Biochemist: What is the target, and where does the binder sit?

Structural biologist: It is a bacterial phosphatase, possibly just one domain. An 87-residue minibinder pairs with one of its strands and rests against neighbouring helices and loops. All structures and binding changes here are computed, and none is confirmed by measurement.

Biochemist: The target sequence is: MIIKRKNVLDADPIPVDKALQLIDLLDEHQIHGLMYVDDAMLYERPTGHVVRTSRWAQTLPPEQRPTFTQVSSLAQAARGVNAVWEVCAYR

The starting binder, our first baseline, is: MLIILGSDRKETMKILREVAKAIKKAKKEGKDIQEEFTKAAIKLYKKPRLRLLAFEIYEMLIENDGDADAVKKELDSSFDYTEKLLQ

Backbone model:
Amino acid sequence: MIIKRKNVLDADPIPVDKALQLIDLLDEHQIHGLMYVDDAMLYERPTGHVVRTSRWAQTLPPEQRPTFTQVSSLAQAARGVNAVWEVCAYR
Amino acid sequence: MLIILGSDRKETMKILREVAKAIKKAKKEGKDIQEEFTKAAIKLYKKPRLRLLAFEIYEMLIENDGDADAVKKELDSSFDYTEKLLQ
Repeated sequence: MIIKRKNVLDADPIPVDKALQLIDLLDEHQIHGLMYVDDAMLYERPTGHVVRTSRWAQTLPPEQRPTFTQVSSLAQAARGVNAVWEVCAYR
Repeated sequence: MLIILGSDRKETMKILREVAKAIKKAKKEGKDIQEEFTKAAIKLYKKPRLRLLAFEIYEMLIENDGDADAVKKELDSSFDYTEKLLQ
């Protein structure tokens, strides 16, 4: 099996099935996660990082601001997207 | 404490180097660090998702007093853990 090498000009998103595995891990440990999909941060709870990031985003020109969307389930939201760029958590 | 469980490793490390450089330059020139980071982010990162990642890395750098090696170690540990977990 040949793994496609990523060069410095291109990034690979996390395949949705792998993103779901990471989200399941967070749920198993009762950790509230964050997920980045294209132009948006999806979050379950407005942790300090969510608040600070959204506050910083307000200092950007309006057309350059990411969207911040609260969801009840990252796993459910992930099933509706083509690609996930990041899964992270704040403790 | 922020934990990045999945992201593109090469992209993340490139952003770390760029943000760390911007912070170091702002400190050397006696300028407002967050203001200079924000200017750099607008110039360098045209996609909103990249600005989100850049801000995460910026906060990690601030928490580590600008120590890019410390932040790199944290990021490498997180990526190594995630790769092992998803095997």

Does L86F cost us anything in binding?

Structural biologist: Yes, binding is predicted to fall. Leu86, in the binder's fourth helix, lies against target Lys18, Gln21 and Leu22. Phenylalanine keeps Leu22 but trades the others for Leu25, perhaps fitting this helix face less well.

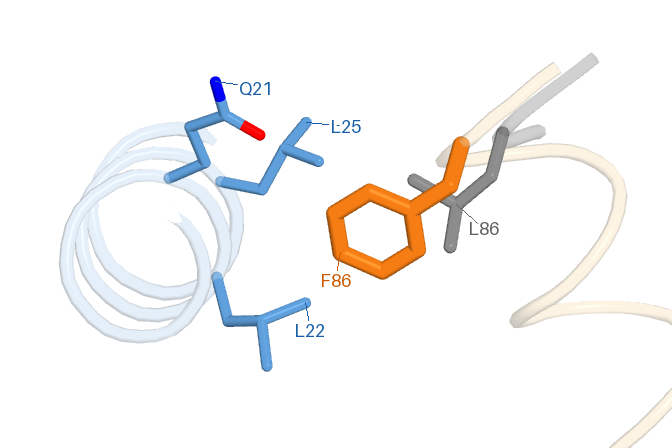
L86F near target Gln21, Leu22 and Leu25, with the old side chain gray, the new one orange and target residues blue. Here and below, any dashes link polar atoms that lie close in one sampled model; the text goes by what most predictions agree on, which may be fewer bonds.

Biochemist: Describe the binding consequence of E11W.

Structural biologist: Decline, as predicted. In the binder's first helix, Glu11 touches target Ala11, whereas tryptophan meets Leu9 and Asp10. The bulky ring may disturb the fit, since binder Glu56 also loses its hydrogen bond to target Tyr36.

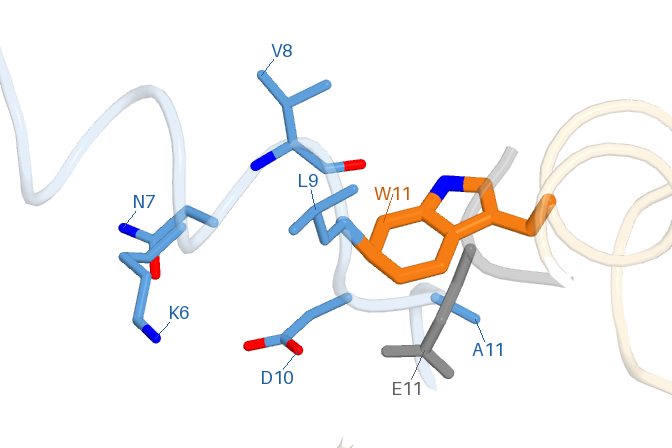
E11W beside target residues Lys6 through Ala11.

Biochemist: Gain, loss or no change from L2H+R51Y?

Structural biologist: A predicted gain, making this variant the baseline. On the binder's strand, His2 keeps leucine's contact with target Tyr90 but drops Cys88. In its third helix, Tyr51 retains arginine's contacts with target Trp56 and Gln64, including hydrogen bonding to the latter, and adds Leu60. A ring may suit that hydrophobic patch, but the swaps come together, so neither takes the credit.

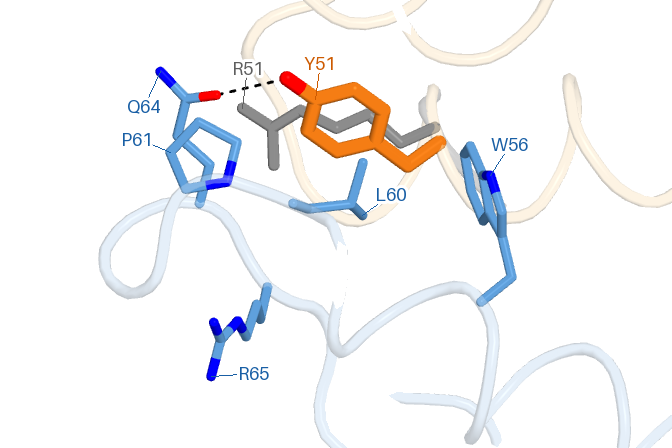
R51Y among target Trp56, Leu60, Pro61, Gln64 and Arg65.

Biochemist: Does F37L+P48Y cost us anything?

Structural biologist: Yes, the predicted loss is large. Phe37, in the binder's second helix, touches target Trp56, while leucine finds no lasting partner. Pro48, in the third helix, nestles against target Asp39, Gln64, Arg65 and Pro66; tyrosine instead meets Met1 and Asp10 as the binder shifts. Either swap could be responsible.

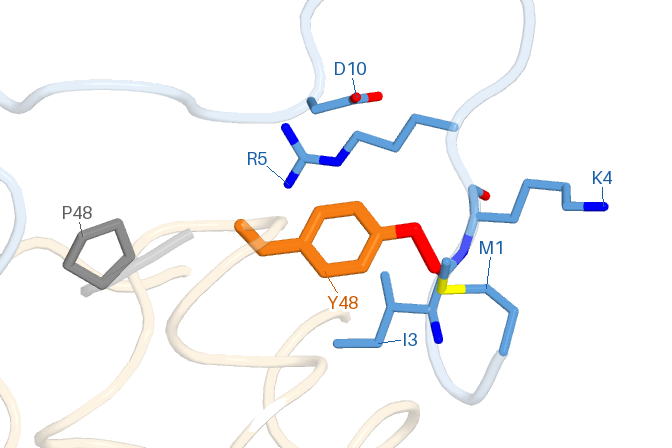
P48Y near target Met1, Lys4 and Asp10, with the old binder overlaid on the new pose.

Biochemist: What does L86Y do?

Structural biologist: Nothing much, by prediction. Tyrosine keeps target Lys18 but gives up Gln21 and Leu22. The contacts don't explain why it fares better than phenylalanine.

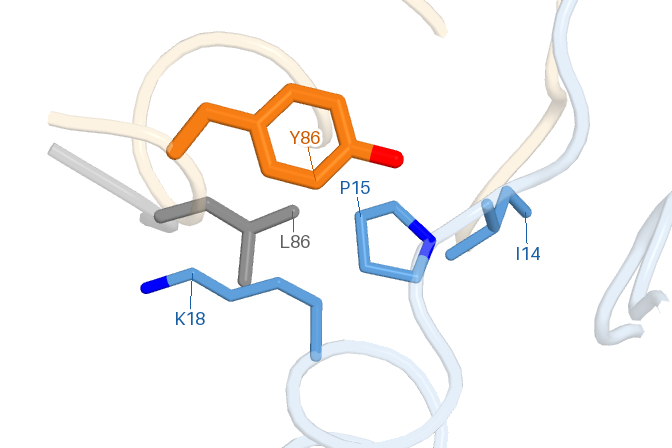
L86Y near target Ile14, Pro15 and Lys18, with the old binder overlaid on the new pose.

Biochemist: Gain, loss or no change from D8N+T38N?

Structural biologist: A large predicted loss. In a binder loop, Asp8 hydrogen-bonds to the backbone of target Asp12; asparagine bonds to that of Asp10. In the second helix, Asn38 keeps threonine's bond to target Trp56 and adds Thr59 and Leu60. However, binder Ala41 leaves target Trp56 and binder Phe55 leaves target Arg52, so lost packing may outweigh the new bonds.

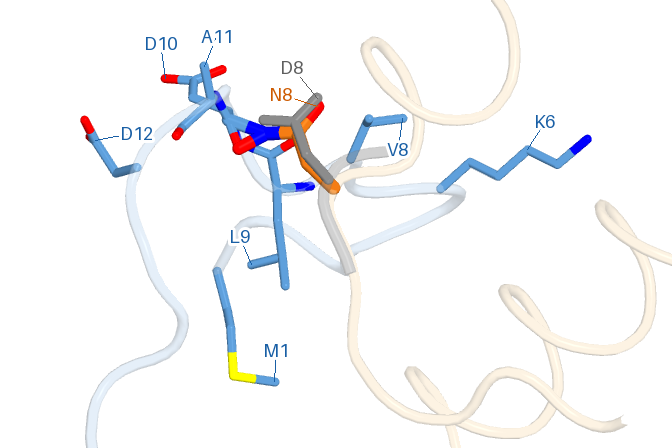
D8N beside target Asp10, Ala11 and Asp12.

Biochemist: Is there a cost to F55L?

Structural biologist: Yes, modelled binding drops sharply. Phe55, in the binder's third helix, spans target Arg52, Thr53 and Trp56. Leucine misses Arg52, and binder Ala41 loses target Trp56. A flat ring probably covers this surface better.

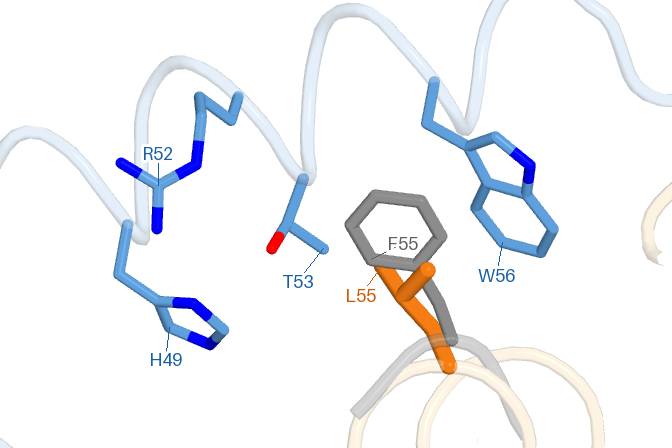
F55L facing target His49, Arg52, Thr53 and Trp56.

Biochemist: A verdict on R49K+L86M?

Structural biologist: Unchanged, roughly, in predicted binding. In the binder's third helix, Lys49 keeps arginine's contact with target Trp85 and adds Leu9 and a backbone bond to Val8. Binder Met86 moves to target Ile14 and Pro15. The binder shifts and the strands pair differently, so new contacts may merely replace old ones.

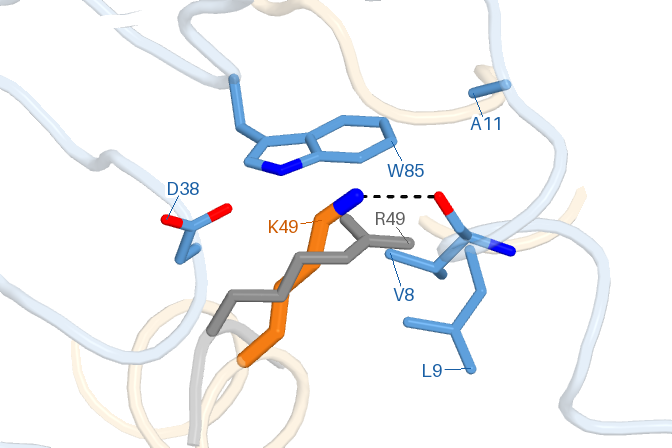
R49K near target Val8, Leu9 and Trp85.

Biochemist: Gain, loss or no change from F37Y?

Structural biologist: No real change is predicted. Either ring rests on target Trp56, and the added hydroxyl apparently contributes little.

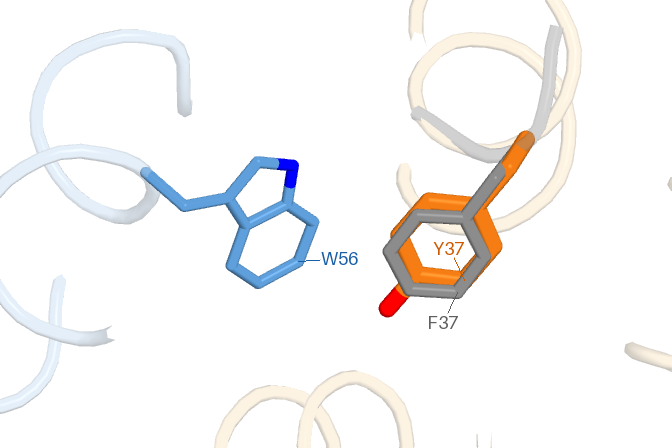
F37Y beside target Trp56.

Biochemist: Does P48H cost us anything?

Structural biologist: Yes, weaker binding is expected. Histidine gives up proline's hold on the target loops and finds no steady replacement. The binder shifts, and its Gly6 loses the backbone bond to target Val87. As with tyrosine, a larger ring seems not to fit where compact proline does.

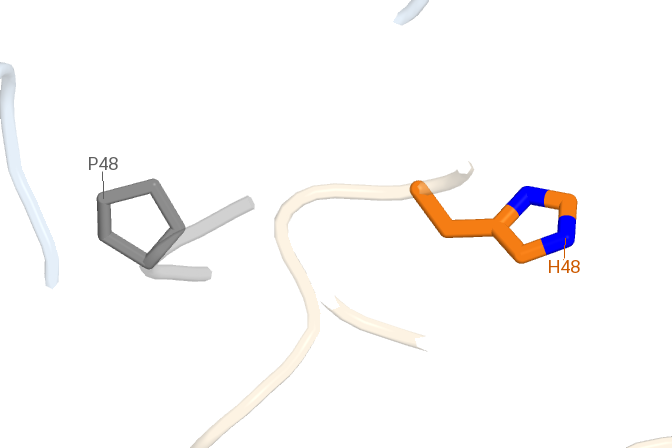
P48H with the old binder overlaid on the new pose and no target residue close enough to show.

Biochemist: How would you sum up L53K?

Structural biologist: Improvement, by prediction, so it joins the baseline. Leu53, in the binder's third helix, only grazes target Tyr36 and Glu86. Lysine lies against Tyr36, and binder Ser7 gains a hydrogen bond to target Glu86. The positive charge may also ease repulsion between binder Glu56 and target Glu86.

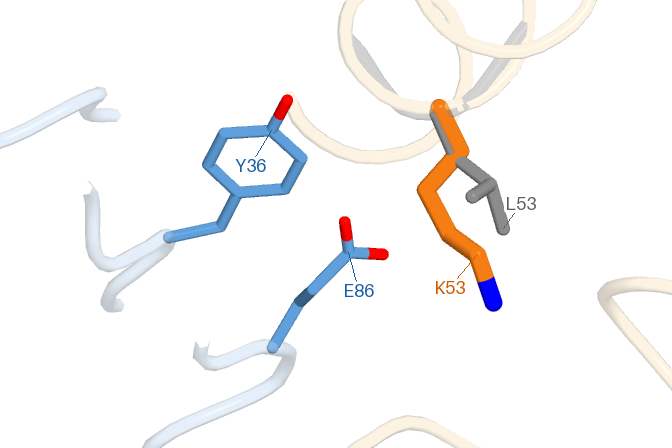
L53K near target Tyr36 and Glu86.

Biochemist: Gain, loss or no change from G6E?

Structural biologist: Essentially no predicted change. Glutamate preserves the binder strand's backbone bond to target Val87, touches Ile14 and Leu22, and forms a salt bridge with Lys18. The cost of removing water from those charges may cancel the benefit.

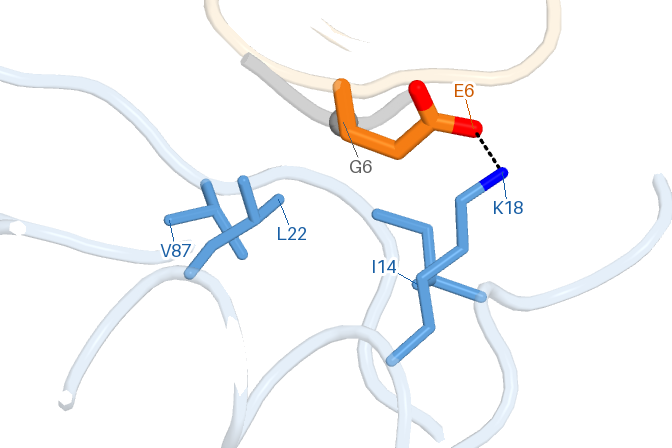
G6E among target Ile14, Lys18, Leu22 and Val87.

Biochemist: Do we pay anything for H2L?

Structural biologist: No, predicted binding holds. Restoring leucine exchanges target His49 for Cys88 while keeping Tyr90, so histidine seems dispensable.

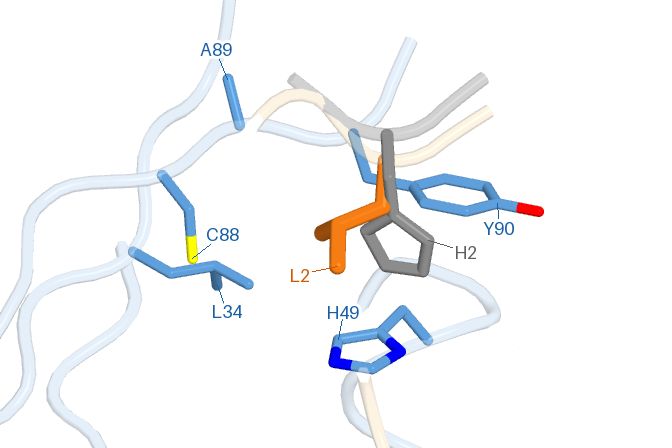
H2L near target His49, Cys88 and Tyr90.

Biochemist: And F55V?

Structural biologist: Decline, in the model. Like leucine, valine keeps target Thr53 and Trp56 but misses Arg52. Binder Ala41 and Tyr51 also lose target Trp56, suggesting that the ring supports its neighbours. The contacts leave unclear why leucine costs more.

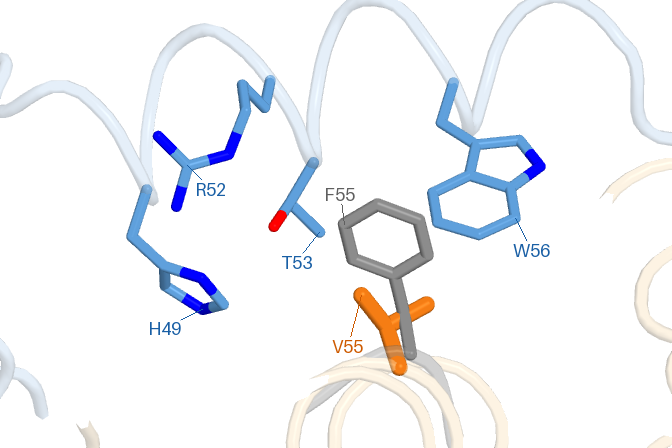
F55V facing target His49, Arg52, Thr53 and Trp56.

Biochemist: Gain, loss or no change from L86I?

Structural biologist: No appreciable change is computed. Isoleucine, similar in size and hydrophobicity, touches the same target Lys18, Gln21 and Leu22.

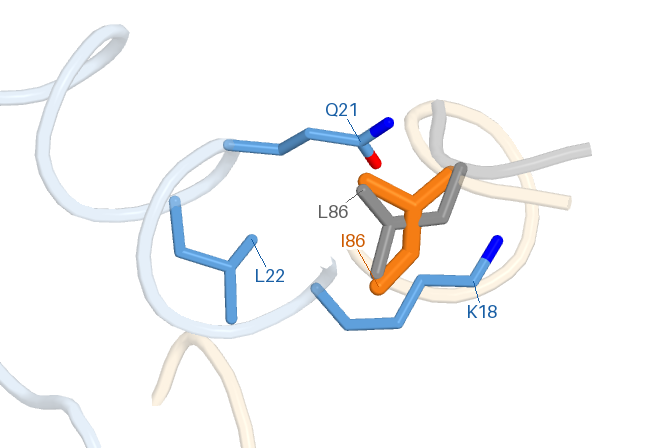
L86I against target Lys18, Gln21 and Leu22.

Biochemist: Does Y51A cost us anything?

Structural biologist: No, binding is expected to hold. Alanine keeps target Trp56 but loses Leu60 and Gln64. The backbone at binder Ile42 and Tyr45 now bonds to target Gln64, perhaps compensating. So the earlier gain cannot simply be assigned to tyrosine's ring.

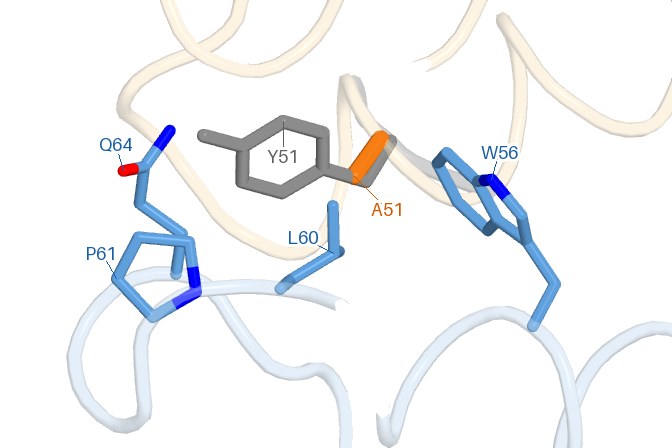
Y51A near target Trp56, Leu60, Pro61 and Gln64.

Biochemist: Your a verdict on F55V+Y81P?

Structural biologist: Decline, and the predicted drop is large. Binder Val55 again misses target Arg52. In the binder's fourth helix, Tyr81 touches target Leu25, whereas proline meets Leu22. This is worse than F55V alone, so proline probably adds harm, perhaps by distorting the helix.

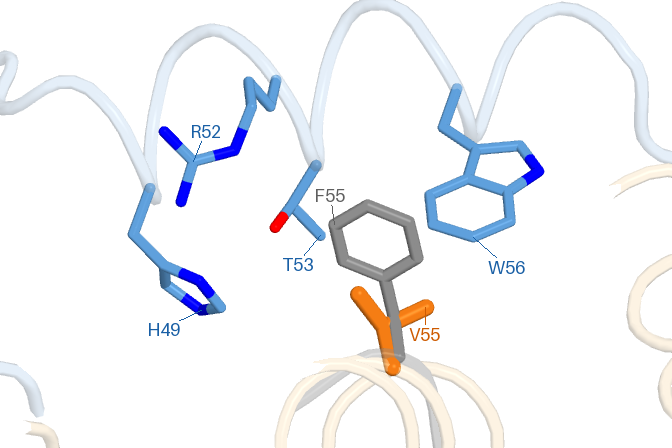
F55V in the double variant, facing target His49, Arg52, Thr53 and Trp56.

Biochemist: Gain, loss or no change from I3V+L5V?

Structural biologist: About no change, by prediction. Both strand positions keep their backbone bonds, to target Ala89 and Val87 respectively. Binder Val5 retains target Leu22 and trades Leu26 for packing along Val87 to Ala89. Valine suits strands, which may explain the tolerance.

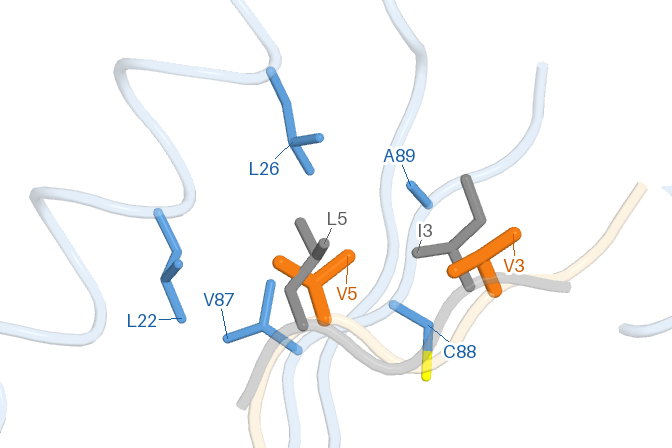
I3V+L5V near target Leu22, Leu26, Val87, Cys88 and Ala89.

Biochemist: Is there any cost to H2T?

Structural biologist: No, computed binding stays about level. Threonine loses target His49 but, like leucine and histidine, reaches Tyr90.

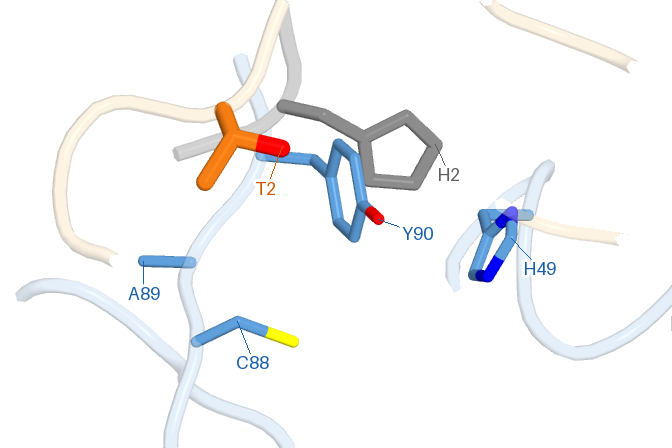
H2T near target His49, Cys88, Ala89 and Tyr90.

Biochemist: Which design is best overall?

Structural biologist: The baseline carrying L2H+R51Y+L53K. It is predicted to bind far better than the start, with a confidently modelled interface.

Its sequence is: MHIILGSDRKETMKILREVAKAIKKAKKEGKDIQEEFTKAAIKLYKKPRLYLKAFEIYEMLIENDGDADAVKKELDSSFDYTEKLLQ

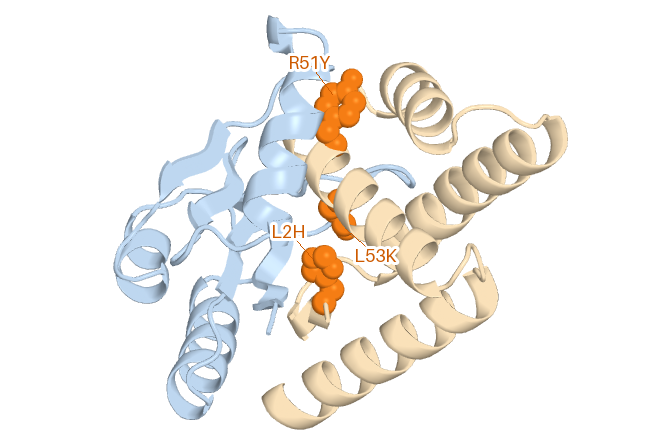
The final complex, with the target pale blue, the binder pale orange and changed side chains as orange spheres.

Biochemist: What does this target want from a binder?

Structural biologist: The predictions favor a strand paired with target Val87 to Arg91, and helices packed around target Trp56, with binder Leu52 against target Tyr36, Met41, Pro66 and Phe68. On the binder, they favor phenylalanine at 55, compact proline at 48, an aromatic ring at 37, and lysine at 53 near target Tyr36 and Glu86. Leucine or isoleucine suits 86, and positions 2, 3, 5, 6 and 51 allow some variation.

They argue against smaller aliphatic side chains at 55, larger rings at 48, tryptophan at 11, phenylalanine at 86, the asparagine pair at 8 and 38, and probably proline at 81. Added contacts do not guarantee a predicted gain, so check what each swap displaces elsewhere.